# Mutating a minibinder against a putative DNA ligase

Our target is a putative NAD-dependent DNA ligase from an unclassified Machinavirus.

Target sequence: MAKMTLVIKEGRNGTNVEIMSTLQSMVEPTGKYSPENCIARFRKLMLSHSYIYYHCGENAISDHEWQRWAYMLMVLQDSFPDACTQGFYDEAFVNWDGSSGYDLPVDDEIRSWAEKDFRIYRQAQLVHPEG

Starting 72-residue minibinder: LSEENKAALREDPKEMDFKLDVIYGGMVMNLAEQERAGSSLGAMLRTIETHVRLMIAVIEDHEAFVAEVRSR

Structure prediction before any mutation:
């Protein structure tokens, strides 16, 4: 499988090697893991889980996991600028720096996605209380 | 089934696959961090269990969605 070239971004916590390795194994030139499709799916994750955090007052994932997803999206967008103009929340992620999801948009579709993910992630957490 | 419902049935497995791959990647990254931090084997096993449960929840949600669409 031909490997896609990714732009290396330096993270503040020094865990970028594992993140870059994961993206390298995931992204493919075409198909369901094309750069365009990966960007769209990570945009969807950032929109839905930011809604859960900022508009529901809940956490479905840790802050650390949210930051990893944000970093992965930023690497993808920097690596594949032509895929960033695709018609799926393009404007919301122009020069998005991943520092917070507070200013990301909210609409009925995002709320629907967030409600689904909250049920899934919350259900998995109910067997293992945080401690 | 409507064309909208048929399209949803085609797309939902792709979304499921993506979520599973993201969860798996997060598990691998979390375990690597725990190993570097010197976490106990028990703590690492609990991380695996949590991520597997989340993957199962994703699969179950997909199965429920398919059943619900087909009941329309």
């Amino acid at each position: 499988m031909a490997k896609m070239t990714l732009v290396i971004k330096e993270g503040r916590n020094g865990t970028n090697v594992e993140i870059m390795s994961t993206l390298q194994s995931m992204v493919e030139p075409t198909g369901k893991y094309s750069p365009e499709n990966c960007i769209a799916r990570f945009r969807k994750l950032m929109l839905s889980h930011s809604y859960i955090y900022y508009h529901c007052g809940e956490n479905a994932i840790s802050d650390h996991e949210w930051q990893r997803w944000a970093y992965m999206l930023m690497v993808l967008q920097d690596s594949f600028p032509d895929a960033c103009t695709q018609g799926f929340y393009d404007e919301a992620f122009v020069n998005w720096d991943g520092s917070s999801g507070y200013d990301l948009p909210v609409d009925d579709e995002i709320r629907s996605w967030a409600e689904k993910d909250f049920r899934i992630y919350r259900q998995a957490q109910l067997v293992h209380p945080e401690g | 089934l409507s064309e909208e419902n048929k399209a949803a049935l085609r797309e939902d497995p792709k979304e499921m696959d993506f979520k599973l791959d993201v969860i798996y990647g997060g598990m691998v990254m979390n375990l690597a961090e725990q190993e570097r931090a010197g976490s106990s084997l028990g703590a690492m096993l609990r991380t695996i269990e949590t991520h597997v449960r989340l993957m199962i929840a994703v699969i179950e949600d997909h199965e429920a969605f398919v059943a619900e669409v087909r009941s329309r």

Nothing here is measured: every structure and every effect on binding is a computed prediction.

## V22Y

We begin with binder Val22, which sits against the target's Phe42, Leu45 and Trp69, and make it tyrosine. Predicted affinity is far lower, so the starting design remains the current lead. The variant cannot be placed reliably; perhaps tyrosine is too bulky for this hydrophobic patch.

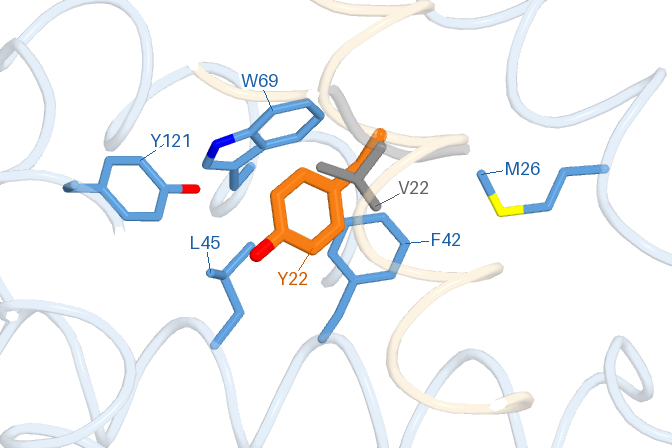
V22Y beside target Phe42, Leu45 and Trp69, with the old side chain gray, the new one orange and target residues blue. Here and below, any dashes link polar atoms that lie close in one sampled model; the text follows the consensus of the predictions, so the two can differ.

## E15D, N30D and A67E

Binder Glu15 forms a salt bridge with target Lys44, Asn30 grazes target Arg68, and Ala67 has no lasting contact. With all three mutated, predicted binding is essentially unchanged, and we keep none. Asp15 pairs with target Arg41, Lys44 and Lys116. Asp30 pairs with target Arg68 but approaches the target's acidic Glu65, so attraction and repulsion may cancel.

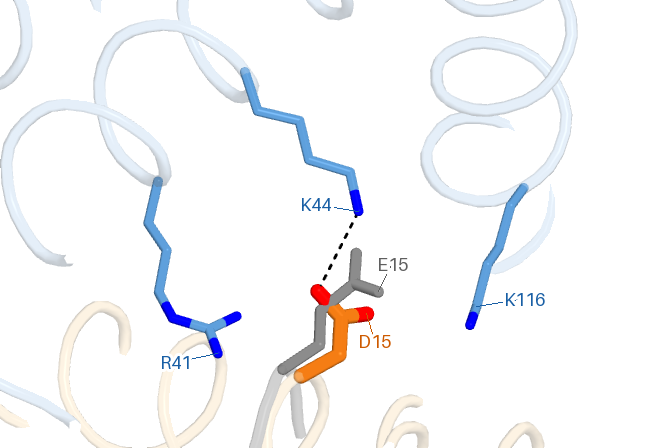
E15D with target Arg41, Lys44 and Lys116.

## K14E

Now we reverse the charge of binder Lys14, which brushes target Arg41. Predicted affinity stays about level, and the current lead stands. Glu14 meets target Lys32 and pairs with Arg41, so an extra salt bridge need not bring a benefit.

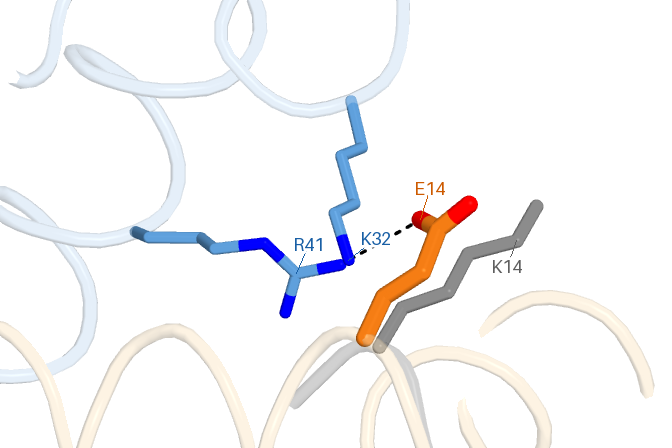
K14E with target Lys32 and Arg41.

## F18K, K19L and A32E

Binder Phe18 nestles among target Tyr33, Arg41, Phe42 and Leu45, Lys19 pairs with target Asp117, and Ala32 touches target Glu18. Together, these mutations are predicted to weaken binding, and we drop them. The binder sits differently: Leu19 takes over much of the phenylalanine's site, Lys18 reaches target Glu28, and Glu32 has no steady partner. That site seems to prefer a hydrophobic occupant.

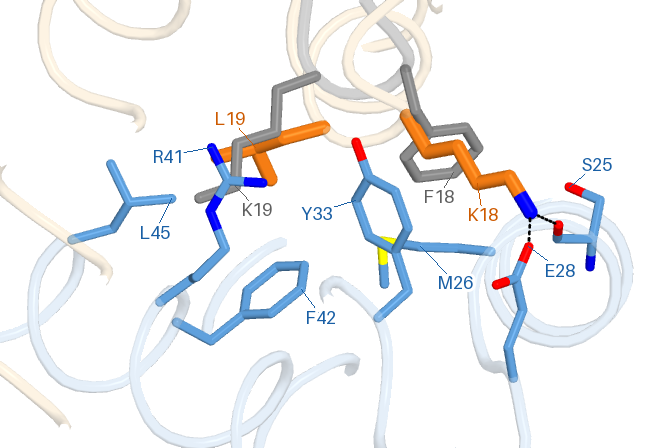
F18K and K19L, with the old binder overlaid on the new pose, near target Glu28, Tyr33, Phe42 and Leu45.

## V22I, G26E and A57I

Here three binder residues grow: Val22 in its hydrophobic patch, Gly26 near target Glu65 and Arg68, and Ala57 near target Ile120. Predicted binding is about the same, so we leave them behind. Ile22 touches target Phe42 and Trp69, and Ile57 lies along target Ile120, Gln123 and Ala124. Glu26 pairs with target Arg68, though repulsion from Glu65 may offset this.

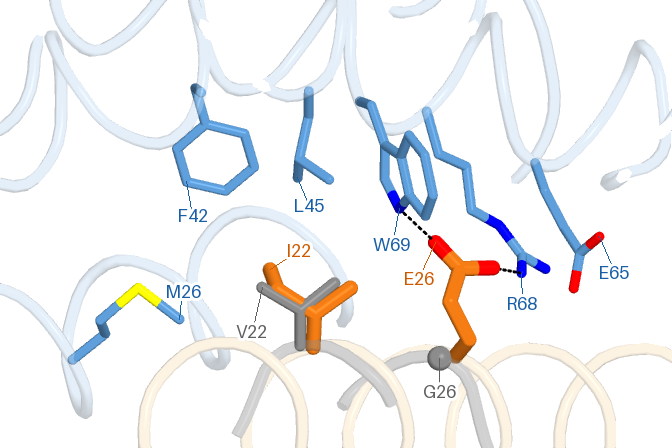
V22I and G26E with target Phe42, Glu65, Arg68 and Trp69.

## F18D

What about aspartate for binder Phe18, the ring between target Tyr33, Arg41, Phe42 and Leu45? The predicted loss is large, and phenylalanine stays. No dependable binding arrangement emerges, plausibly because a small, charged group cannot replace the ring's hydrophobic surface.

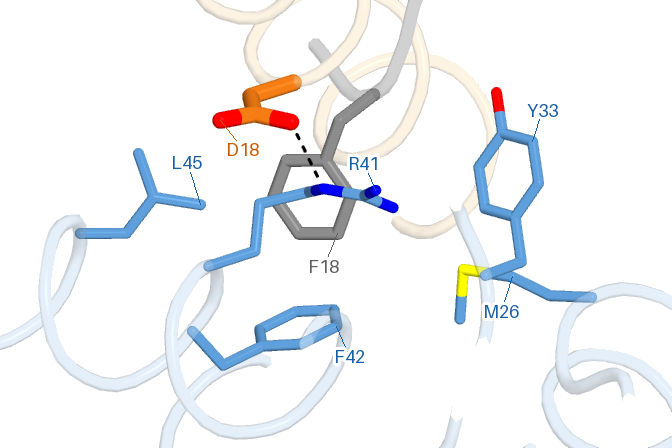
F18D with target Tyr33, Arg41, Phe42 and Leu45.

## K14Q

We return to binder Lys14, at the edge of target Arg41, and try glutamine. Predicted affinity is higher, and this variant becomes the current lead. Gln14 rests against target Lys32, while binder Asp61 gains a salt bridge to target Arg119. Removing a positive charge near basic residues may help, but glutamate also removes it, so the contacts leave glutamine's advantage unexplained.

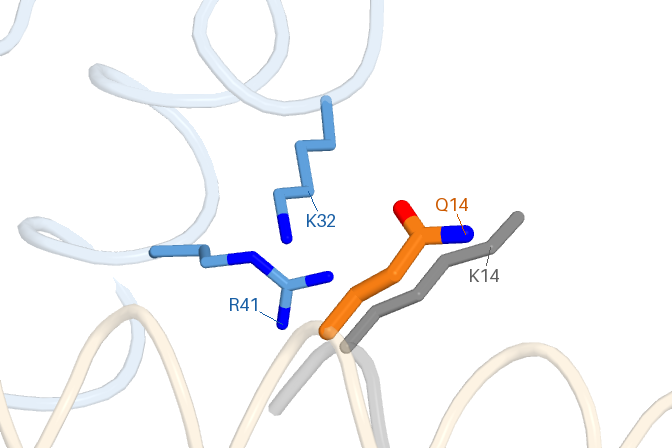
K14Q with target Lys32 and Arg41.

## A32K, E33W and R53I

Binder Glu33 touches target Thr15, hydrogen-bonds to His64 and pairs with Arg68. Binder Ala32 and Arg53 only skim target Glu18 and Ala124, respectively. Mutating all three leaves predicted binding roughly unchanged, and we move on without them. Trp33 leans on target His64, and Ile53 on target Ala124 and Val127; packing may compensate for lost polar contacts.

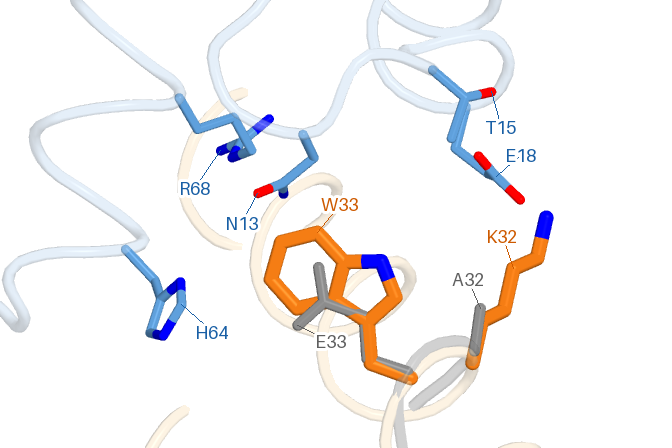
E33W and A32K with target Thr15, Glu18, His64 and Arg68.

## E11Y, E15I and V22I

Binder Glu11 and Glu15 pair with target Arg41 and Lys44, respectively, and Val22 touches target Phe42 and Trp69. This variant has sharply reduced predicted binding and is discarded. Its placement is uncertain. Since Ile22 was tolerated in another combination, I suspect the missing acids, although nothing here isolates them.

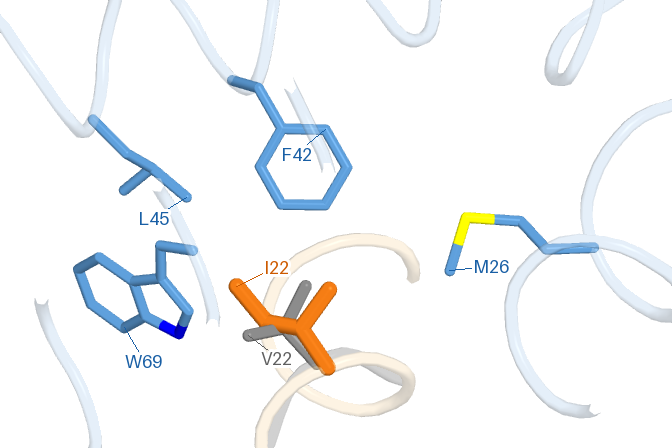
V22I with target Met26, Phe42, Leu45 and Trp69.

## F18Y

Next we add a hydroxyl to binder Phe18, which now contacts target Met26, Tyr33, Arg41, Phe42 and Leu45. Predicted affinity is much lower, so we keep phenylalanine. Of those partners, Tyr18 retains only Tyr33 and Arg41. Taken with aspartate and lysine, this suggests a snug pocket that tolerates polar groups poorly.

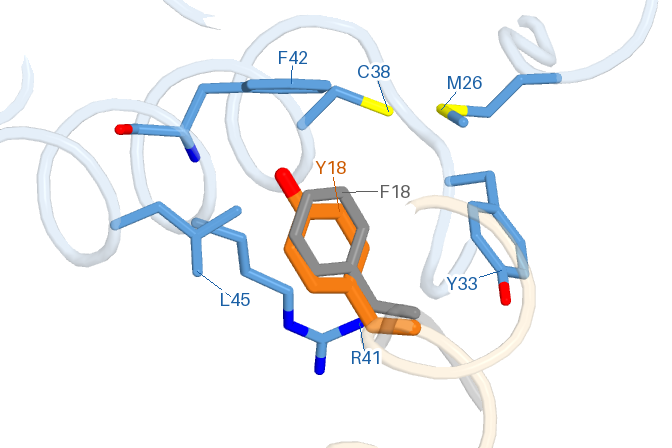
F18Y with target Met26, Tyr33, Arg41, Phe42 and Leu45.

## E15Q, K19M and V58A

Binder Glu15 and Lys19 form salt bridges with target Lys44 and Asp117, while Val58 lightly touches target Ile120. The three mutations bring a large predicted loss and are set aside. The binder shifts, its Met19 enters the site around target Phe42 and Leu45, and its Glu11 and Asp12 lose their salt bridges. As with leucine, a hydrophobic residue at 19 may compete for Phe18's pocket.

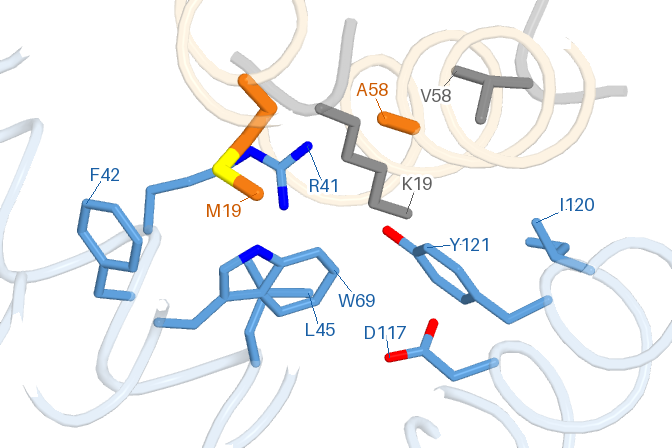
K19M and V58A with target Arg41, Phe42, Leu45, Asp117 and Ile120.

## E15D

This time we shorten binder Glu15, the partner of target Lys44, on its own. Predicted binding is reduced, and glutamate stays. Asp15 pairs with target Arg41 and Lys44, but binder Glu11 and Asp12 lose their bridges to target Arg41 and Lys116. The shorter reach may disturb this network, a cost the earlier combination may have masked.

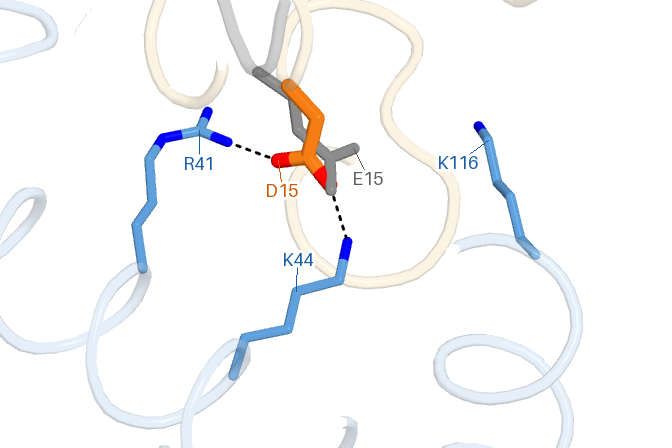
E15D with target Arg41, Lys44 and Lys116.

## D17L

Binder Asp17 pairs with target Lys32 and makes a backbone hydrogen bond with target Tyr33. Leucine here is predicted to weaken binding, so we pass on it. Leu17 merely grazes Tyr33, suggesting that this spot suits a polar side chain.

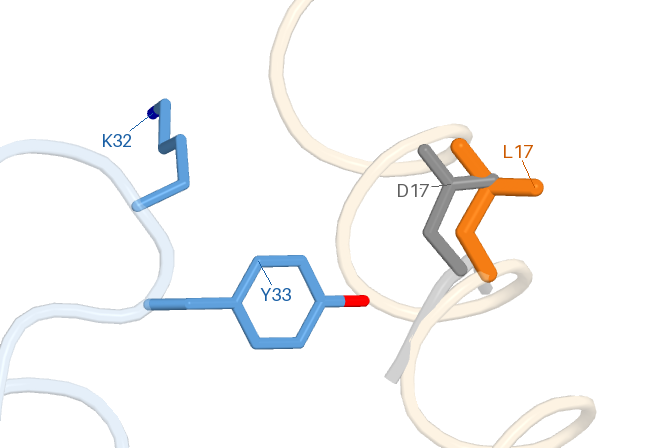
D17L with target Lys32 and Tyr33.

## Q14A, N30D and E35R

Binder Gln14 rests on target Lys32, Asn30 hydrogen-bonds to target Arg68, and Glu35 has no regular partner. The combination gives a predicted gain and becomes the current lead. Asp30 forms a salt bridge with target Arg68, and binder Asp21 replaces Asp17 in pairing with target Lys32. Ala14 and Arg35 make little or no contact. The Arg68 pairing may help, but N30D also appeared in a neutral variant, so no single mutation earns the credit.

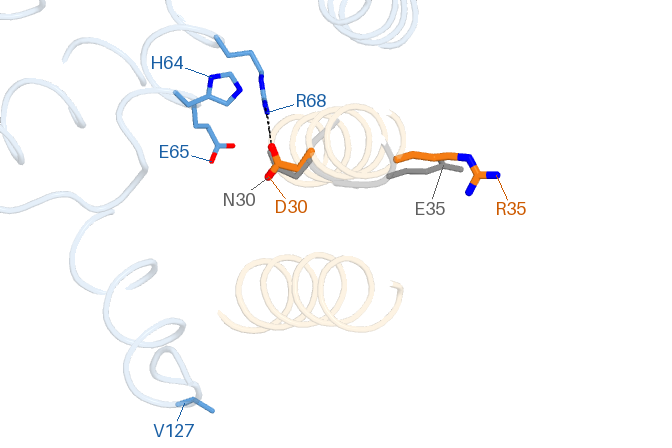
N30D and E35R with target His64, Glu65, Arg68 and Val127.

## E15I

Binder Glu15 still pairs with target Lys44, although it lies near the target's acidic Asp117. With isoleucine there, predicted affinity is far lower, and we reject the mutation. Ile15 scarcely reaches target Arg41 and Lys44, and binder Asp12 loses its bridge to target Lys116. This basic patch apparently needs an acid at 15.

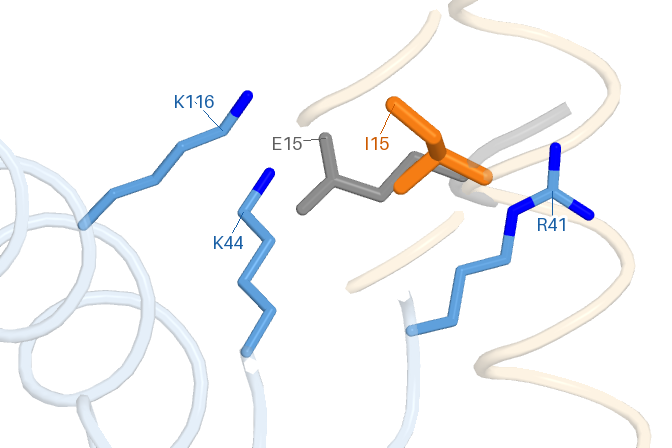
E15I with target Arg41, Lys44 and Lys116.

## D61G

On the binder's second helix, Asp61 pairs with target Lys116 and Arg119 and touches Ile120. Glycine leaves predicted binding practically unchanged, and the current lead holds. Both bridges vanish, but binder Lys19, Met29 and Ala57 gain contacts with target Tyr121, Thr22 and Ala124, which may compensate.

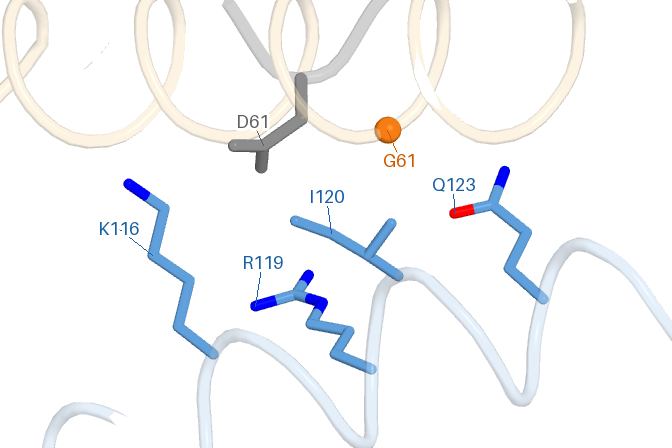
D61G with target Lys116, Arg119, Ile120 and Gln123.

## P13R

Binder Pro13, in the first helix, has no persistent contact with the target. When it becomes arginine, predicted binding is improved, and we adopt the mutation. Arg13 has no steady partner either, while binder Met29 gains target Thr22 and Glu33 loses a hydrogen bond to target Thr15. The contacts offer no clear explanation; removing proline may steady the helix.

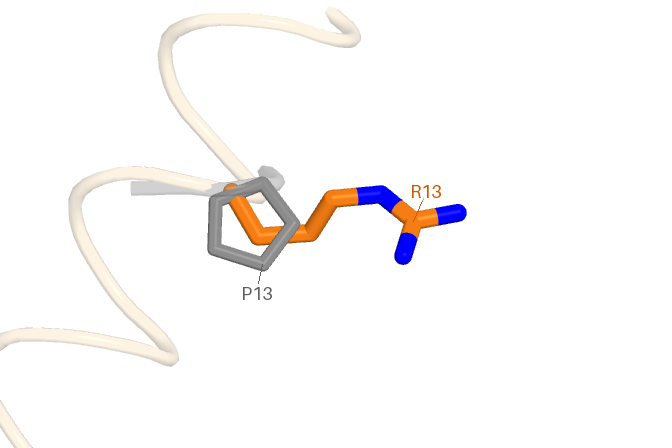
P13R, with no target residue near enough to draw.

## What this target wants

The best design carries P13R, K14A (by way of glutamine), N30D and E35R, and its predicted affinity is far higher than the starting design's.

Final sequence: LSEENKAALREDRAEMDFKLDVIYGGMVMDLAEQRRAGSSLGAMLRTIETHVRLMIAVIEDHEAFVAEVRSR

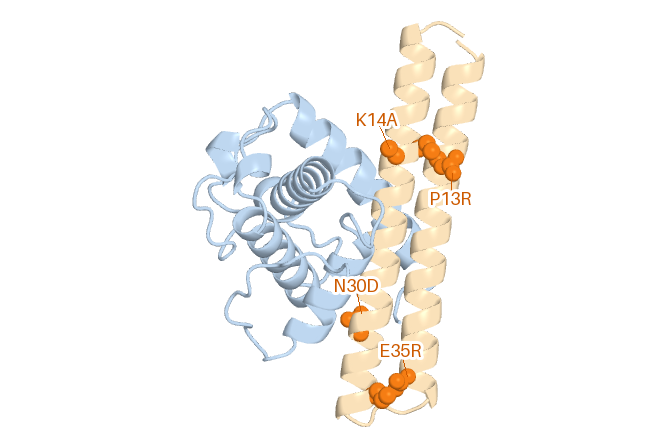
The final complex, with the target pale blue, the binder pale orange and side chains that differ from the start as orange spheres.

The predictions favor a closely fitted hydrophobic center on the binder's first helix: phenylalanine at 18, among target Met26, Tyr33, Phe42 and Leu45, and a compact aliphatic residue such as valine at 22, against target Trp69.

Around that center, they favor complementary charges. Glutamate at 15, facing target Lys44, has the clearest support, followed by aspartate at 17. The best design also pairs binder Glu11, Asp12, Lys19, Asp21 and Asp30 with target Arg41, Lys116, Asp117, Lys32 and Arg68, respectively. Binder Met29 and Leu54 add packing, though neither is varied. Positions 33, 53, 57 and 61 look more forgiving, and arginine is preferred to proline at 13.

The predictions argue against polar groups at 18, a bulky ring at 22, shortening or removing the acid at 15, leucine at 17 and, less certainly, hydrophobic residues at 19.